A lone tryptophan sits on a helix of the target, the LysM peptidoglycan-binding domain-containing protein of Mordavella massiliensis, in a largely helical site rich in aspartate and glutamate. The binder is an antibody Fv. Every structure and every change in binding described here comes from computation, not experiment.

Target sequence: MIESSQSVQAQDPDTAAGTQKFYKSIEIGSGDTLWDLAESYTEGTDISIQEYVCDLMDINQLENDLIHEGQYLTVVYYR

Starting antibody: VH: EVQLVESGGGLMRPGGSLKLSCAASGFDFSKFSMSWVRQTPEKRLEWVAYISYRGKLIYYADTEKGRFTISRDNAKNTLYLQLSSLKIEDTAMYYCVRLRHGSTSGPYWGQGTSVTVSS VL: DIKMTQSPSSMYASLGERVTFTCKASQDIGNEVSWFQQRPGKSPKTLIYRGSNLADGVPSRFSGSGSGQDYSLTISSLEYEDMGVYFCLQDRSYTMTFGGGTKLELK

Here is the predicted structure of the unmutated complex.
């Protein structure tokens, strides 16, 4: 379950014009996939789902797109 | 100027193998995920394979699973497609495609390389 | 898989006419549609990406619109050089799926 209780990570705003990048830690629930997360976090942005998946893998040092229940994952979101 | 130049196509018999290459220039190849797409003689377009910009994610169309291998060499700005166990239905023009990157780039198509499989 | 449906398979238009191509996705694709043109014997050329963004070097007479499952490409005033086949595609995820194309012919 993507929305399990978690701590919000410190913000790390990107100084790029008009867009700020934020980070938070979430706990992975049963049945969650990296692709489902990407669909959720890219909604309303100009970032593609496949690009976001690859970026999350870089941030979390993942070797593939598999994630597991109970795992903590750093995600990025934009304002 | 962005360029994608495919090579390595040719005429093959069923069961043969070919390795296609796609040379990229004019952009930072290492920041773009890539796909191979083919166009059949009937002009139908079919996605073949995907590889992420770091090469960690690789996906194939169901019809090609197990016969084709996509790879990339970011140091050489080159994308590859190894075709094995070729069938007559693999006859097509093969394009490498640089995938969309944010709002600043749309999909970009290469020049294509022709693969013909006939007995 | 997300299916993309284009209809009709061909259409006829006169120079100077407004021409509209349509494409329907089997599910909501979040505006992740691109349109490309293919002239006979040539490689595809992207015209529009992410719904309405004009690709570099493409004349402003081309525009894209739509949302959800229904998308359109419009040529505001047809020119002779616009003859060819027009395809839509979705690239929402790691796959790409394509419409069957619409051939544009001079009336």

Numbering runs sequentially along each chain and follows no antibody scheme. Antibody residues are marked heavy-chain or light-chain, and all others belong to the target. Each candidate is built on, and compared with, the best design so far, called the reference.

The first candidate combines heavy-chain H101R in CDR-H3 with light-chain R92Y in CDR-L3. The histidine only grazes the target's Glu51, and the outgoing arginine rests on Ile49. The pair is predicted to strengthen binding, and both swaps enter the reference. Heavy-chain Arg101 lies against Glu51 and forms salt bridges with it and Asp55, while light-chain Tyr92 keeps the Ile49 contact and both packs against and hydrogen-bonds to Glu39. A long cation suits carboxylates and a ring suits isoleucine, so either swap could be responsible.

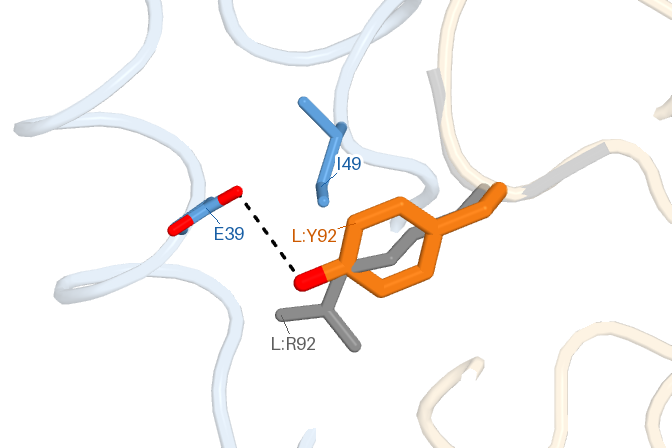
Light-chain R92Y beside the target's Glu39 and Ile49, with the old side chain in gray, the new one in orange and target residues in blue. In every panel, a dashed line is a polar contact in that particular model; the text follows the consensus of the predictions, so the two can differ.

Next come heavy-chain R101K and light-chain Y94N, replacing the arginine that bridges to Glu51 and Asp55 and a CDR-L3 tyrosine that leans on Trp35. This is a much poorer predicted binder, with no reliable pose. Lysine keeps the charge but lacks arginine's broad hydrogen-bonding head, and asparagine gives up the aromatic ring. This candidate alone cannot tell us which loss matters.

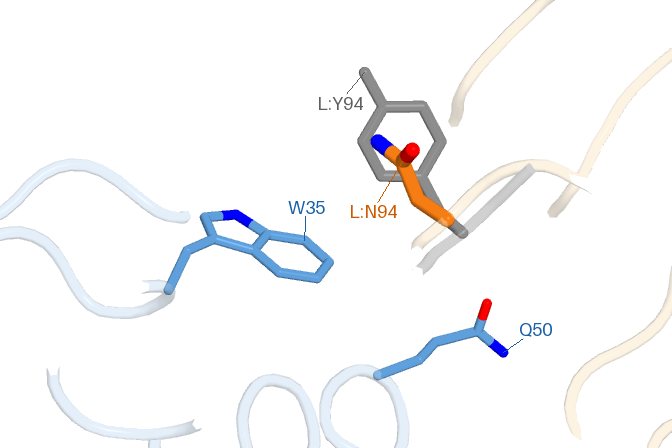
Light-chain Y94N with the target's Trp35 and Gln50.

Light-chain S93D changes a CDR-L3 serine that just brushes Trp35 and Gln50. The swap is predicted to be harmful. The aspartate makes the same faint contacts, so these do not explain the result, but an added negative charge is plausibly unwelcome on so acidic a surface.

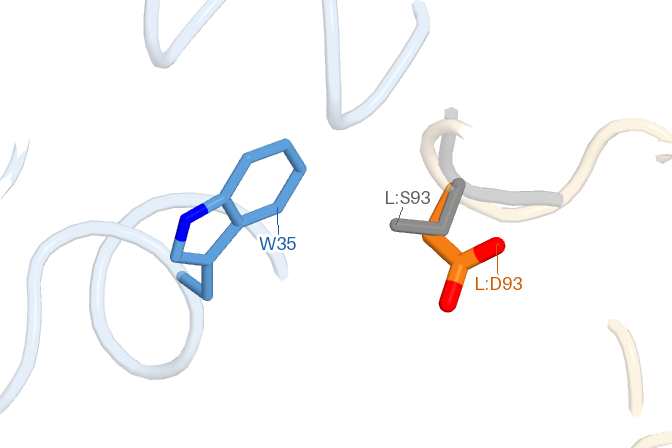
Light-chain S93D next to the target's Trp35.

In CDR-L2, light-chain Arg50 lies against Asp46, forms a salt bridge with it and hydrogen-bonds to the backbone of Thr45. The candidate is R50Y. The modelled interface deteriorates sharply, and the antibody can no longer be placed with confidence. Tyrosine cannot pair charges with aspartate, which suggests that this target loop needs a flexible, positive partner.

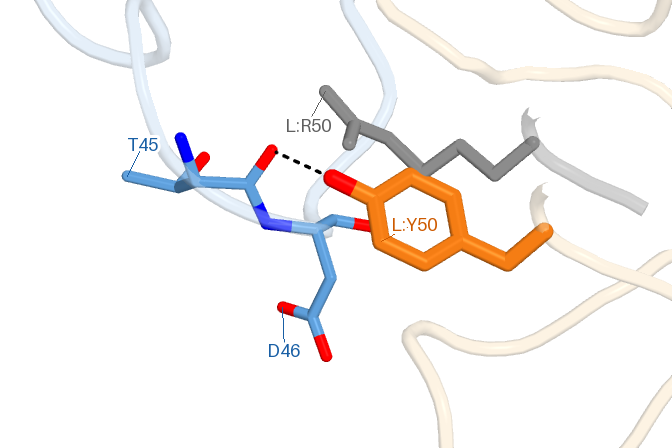
Light-chain R50Y with the target's Thr45 and Asp46.

Heavy-chain Y50N alters a CDR-H2 tyrosine that both packs against the target's Gln50 and hydrogen-bonds to it. The candidate is far inferior by the score. Asparagine hardly reaches Gln50, and the losses spread: heavy-chain Ser33 drops its own hydrogen bond to Gln50, heavy-chain Arg100 comes off Ser48, and light-chain Tyr92 stops packing on Glu39. The tyrosine seems to seat the surrounding interface, which a shorter polar group cannot do.

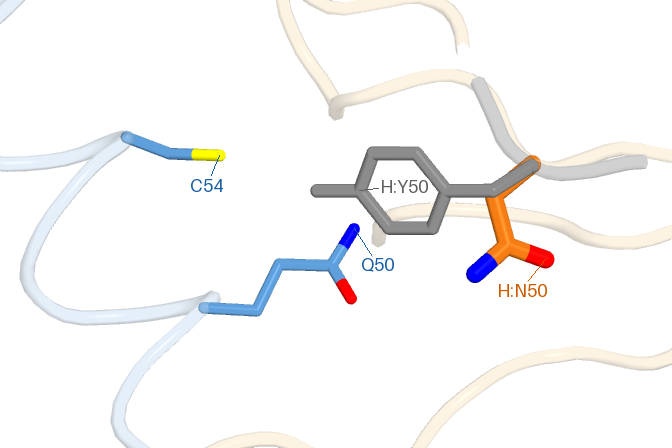
Heavy-chain Y50N near the target's Gln50 and Cys54.

Further along CDR-H2, heavy-chain Leu57 nestles against Met57, Asn64 and Asp65 of the target. Swapping it for glutamate, L57E, is predicted to weaken binding greatly, and no dependable pose emerges. The likely cost is twofold: methionine loses a hydrophobic partner, and a new carboxylate arrives beside Asp65.

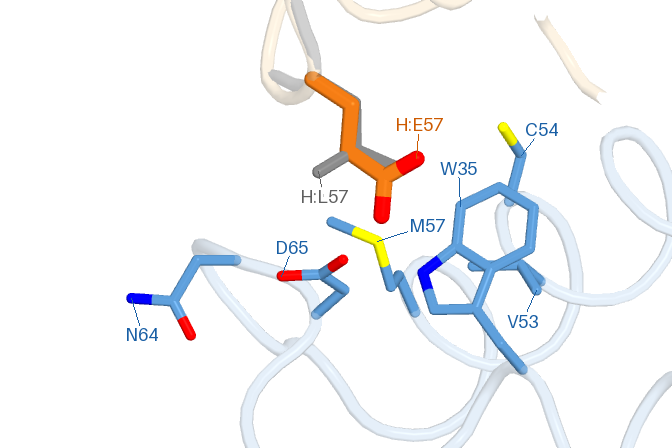
Heavy-chain L57E laid onto the reference pose, among the target's Trp35, Met57, Asn64 and Asp65.

Heavy-chain S52L, in the same loop, enlarges a serine that has only glancing contact with Cys54. The swap is predicted to be very harmful, leaving the pose uncertain. Light contact need not mean spare room. The serine may occupy a tight space or help shape the loop, and a branched leucine would be awkward in either role.

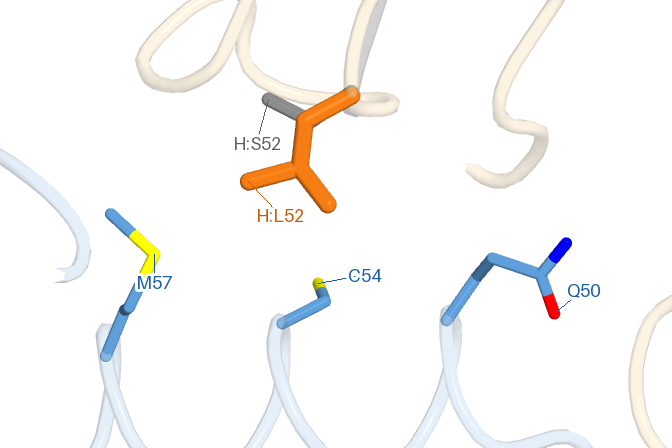
Heavy-chain S52L with the target's Gln50, Cys54 and Met57.

The next candidate has two light-chain swaps, E32Y and Y92W. The CDR-L1 glutamate skims Ser48, while the tyrosine holds Glu39 and Ile49. The result is a far poorer predicted binder without a settled pose. Both side chains grow and may crowd the interface, and tryptophan lacks the hydroxyl that presumably bonds to Glu39. Neither swap can be singled out.

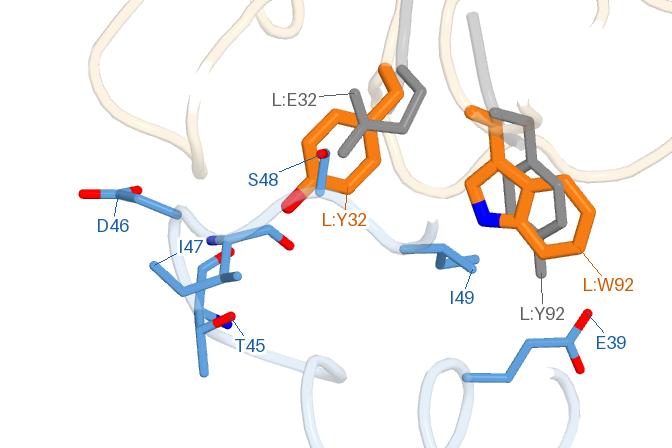
Light-chain E32Y and Y92W laid onto the reference pose, beside the target's Glu39 and the stretch from Thr45 to Ile49.

Heavy-chain R101F and G102N change neighbours in CDR-H3. The arginine pairs with Glu51 and Asp55, and the glycine hydrogen-bonds to Glu51 through its backbone. Together the swaps are predicted to weaken binding severely, and the model finds no convincing placement. Phenylalanine forfeits the salt bridges, while a side chain in place of glycine may disturb the loop's close approach. Either could be enough.

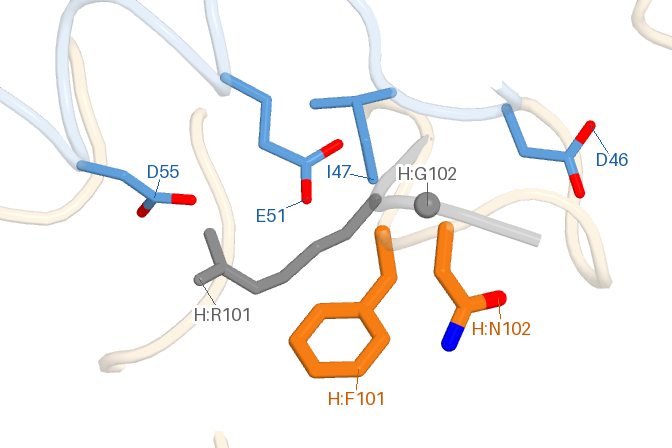
Heavy-chain R101F and G102N laid onto the reference pose, with the target's Asp46, Glu51 and Asp55.

Light-chain Y94N now appears alone, replacing the tyrosine that rests on Trp35. It is far inferior by the score and yields no trustworthy pose. Ring-to-ring packing with the tryptophan thus looks important. This swap would suffice to explain the earlier result with heavy-chain R101K, so the effect of that lysine remains unknown.

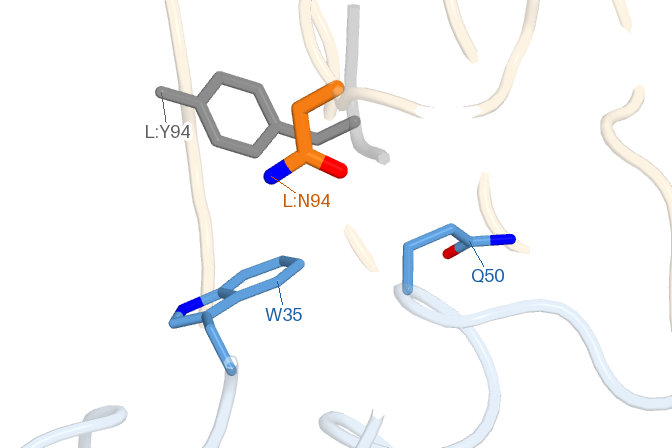
Light-chain Y94N laid onto the reference pose, by the target's Trp35 and Gln50.

Another candidate joins heavy-chain Y53R and R100T. The CDR-H2 tyrosine sits against Cys54 and hydrogen-bonds to Asp55, and the CDR-H3 arginine lies on Ser48 and bonds to the backbone of Asp46. The modelled interface deteriorates badly, with no secure pose. Threonine is probably too short to replace the arginine's contacts, but with two loops changed at once the cause stays open.

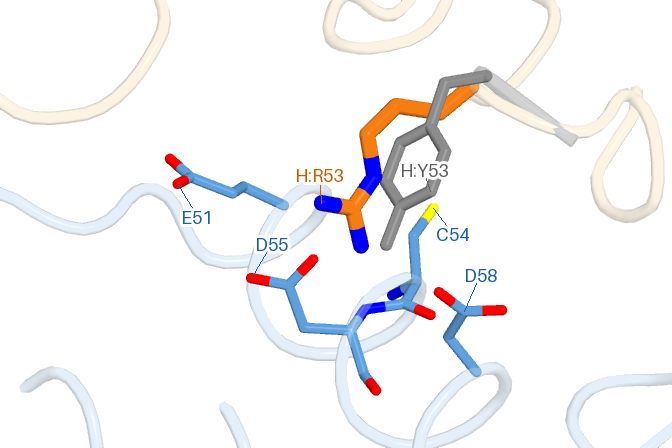
Heavy-chain Y53R laid onto the reference pose, facing the target's Glu51, Cys54, Asp55 and Asp58.

Light-chain Y94R puts arginine in place of the tyrosine against Trp35. The swap is predicted to be strongly harmful, and the pose is again unresolved. Arginine can stack on tryptophan and the target is acidic, yet neither fact appears to help here. Taken with the asparagine result, this points to a need for the ring itself.

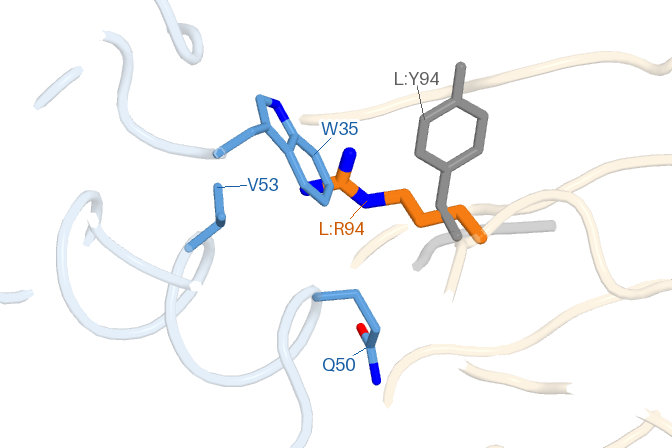
Light-chain Y94R laid onto the reference pose, with the target's Trp35, Gln50 and Val53.

One position earlier, light-chain S93R replaces the serine that brushes Trp35 and Gln50. The modelled interface improves, and this candidate becomes the reference. The arginine lies along Trp35 and Glu39 and forms salt bridges with Asp36 and Glu39. Elsewhere, heavy-chain Ser103 regains a hydrogen bond to Asp46. Since aspartate does worse than serine here and arginine does better, the position appears to reward positive charge with enough reach to meet those carboxylates.

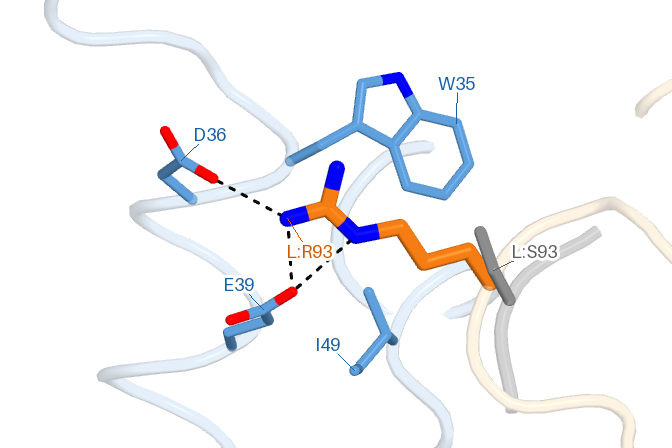
Light-chain S93R among the target's Trp35, Asp36, Glu39 and Ile49.

Heavy-chain S33P and Y53G come next. The CDR-H1 serine hydrogen-bonds to Gln50, and the tyrosine covers Cys54 while bonding to Asp55 and Asp58. This candidate is a poorer predicted binder. Proline rests on Gln50 without the hydrogen bond, and glycine makes no lasting contact with the target. Both swaps remove polar interactions, and the cost may be shared.

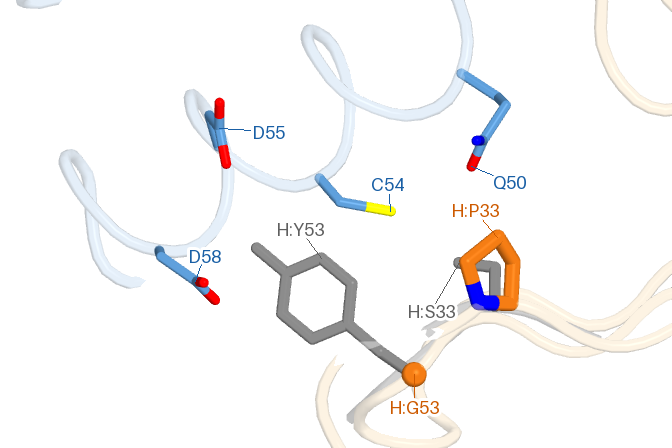
Heavy-chain S33P and Y53G with the target's Gln50, Cys54, Asp55 and Asp58.

Heavy-chain S33D is then paired with light-chain Y94A, changing the serine bonded to Gln50 and the tyrosine lying on Trp35. The pair is predicted to weaken binding. Aspartate only skirts Gln50, Glu51 and Cys54, and alanine scarcely meets Trp35 or Gln50. Heavy-chain Tyr50 also loses its hold on Gln50, and heavy-chain Lys56 slips off Met57. An acid near Glu51 and a missing ring are both plausible causes, although a pose survives here, unlike with the other replacements of light-chain Tyr94.

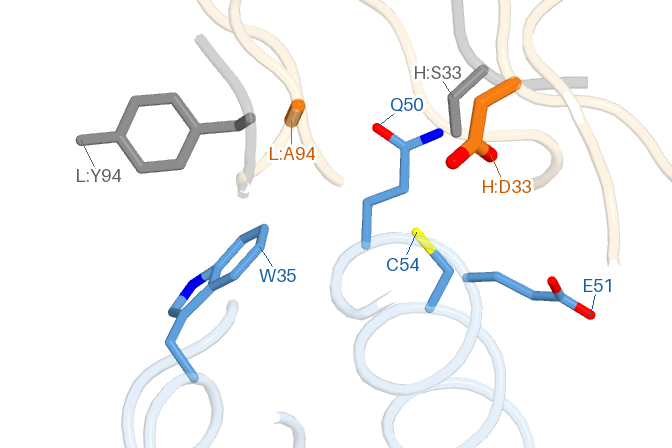
Heavy-chain S33D and light-chain Y94A near the target's Trp35, Gln50, Glu51 and Cys54.

Heavy-chain Y53R is now made by itself, replacing the tyrosine that touches Cys54 and hydrogen-bonds to Asp55 and Asp58. The candidate is superior by the score and takes over as the reference. Arginine keeps the packing on Cys54, adds a hydrogen bond to its backbone, and forms salt bridges with both aspartates. These gains apparently outweigh losses in CDR-H3, where heavy-chain Arg101 gives up Asp55 and heavy-chain Arg100 loses a backbone hydrogen bond with Gln50. Heavy-chain R100T becomes the likelier culprit in the earlier pair, though that pair was built on a reference without light-chain Arg93.

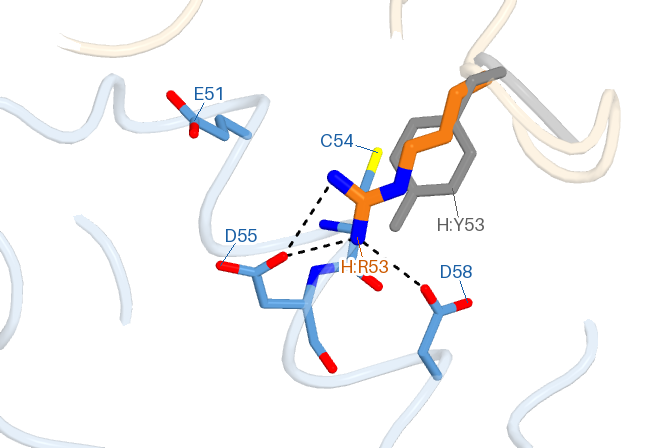
Heavy-chain Y53R with the target's Glu51, Cys54, Asp55 and Asp58.

Next door, heavy-chain Arg54 lies against Asp58 and forms a salt bridge with it. The swap R54N is predicted to be harmless but no help, so the reference stands. Asparagine hydrogen-bonds to Asp58 instead, while heavy-chain Arg53 loses its bond to the Cys54 backbone. With a cation already alongside, a neutral donor may be enough at this position.

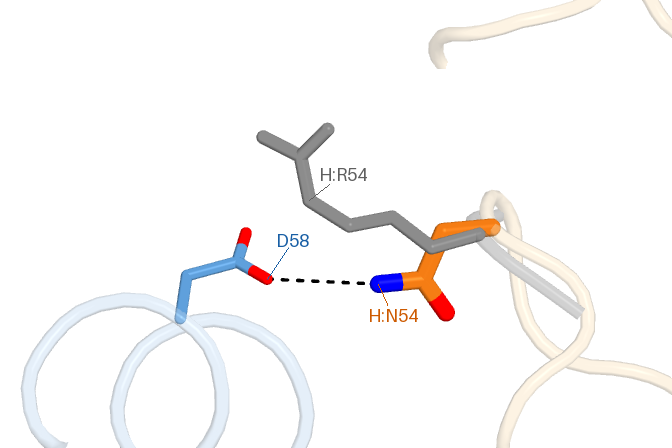
Heavy-chain R54N beside the target's Asp58.

The best design overall carries heavy-chain Y53R and H101R with light-chain R92Y and S93R. It is a far better predicted binder than the start, and its interface is modelled with confidence. In this complex heavy-chain Arg101 pairs with Asp14 instead of its earlier partners, so its exact contact is best treated as variable.

Final antibody: VH: EVQLVESGGGLMRPGGSLKLSCAASGFDFSKFSMSWVRQTPEKRLEWVAYISRRGKLIYYADTEKGRFTISRDNAKNTLYLQLSSLKIEDTAMYYCVRLRRGSTSGPYWGQGTSVTVSS VL: DIKMTQSPSSMYASLGERVTFTCKASQDIGNEVSWFQQRPGKSPKTLIYRGSNLADGVPSRFSGSGSGQDYSLTISSLEYEDMGVYFCLQDYRYTMTFGGGTKLELK

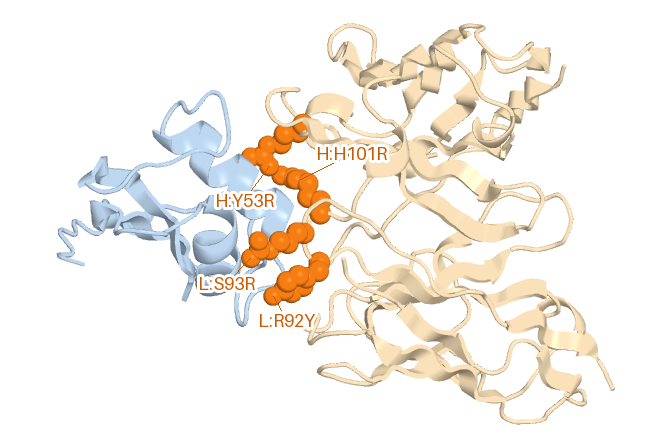
The whole final complex, with the target in pale blue, the antibody in pale orange and the side chains that differ from the start as orange spheres.

What the predictions favor against this target is long, positive side chains placed within reach of its carboxylates. Arginine suits heavy-chain position 53, facing Asp55 and Asp58, light-chain position 93, facing Asp36 and Glu39, and light-chain position 50, at Thr45 and Asp46. Heavy-chain Arg100, Arg101 and Gly102 and light-chain Tyr92 also look worth keeping, though their evidence comes only from paired swaps. Heavy-chain position 54 accepts a neutral hydrogen-bond donor.

Between the charges, the predictions favor shape and packing: light-chain Tyr94 on Trp35, heavy-chain Tyr50 with heavy-chain Ser33 at Gln50, and heavy-chain Leu57 against Met57. They argue against new acidic side chains, against bulk at heavy-chain position 52, and against trading away either of those tyrosines, even for an arginine in the case of light-chain Tyr94.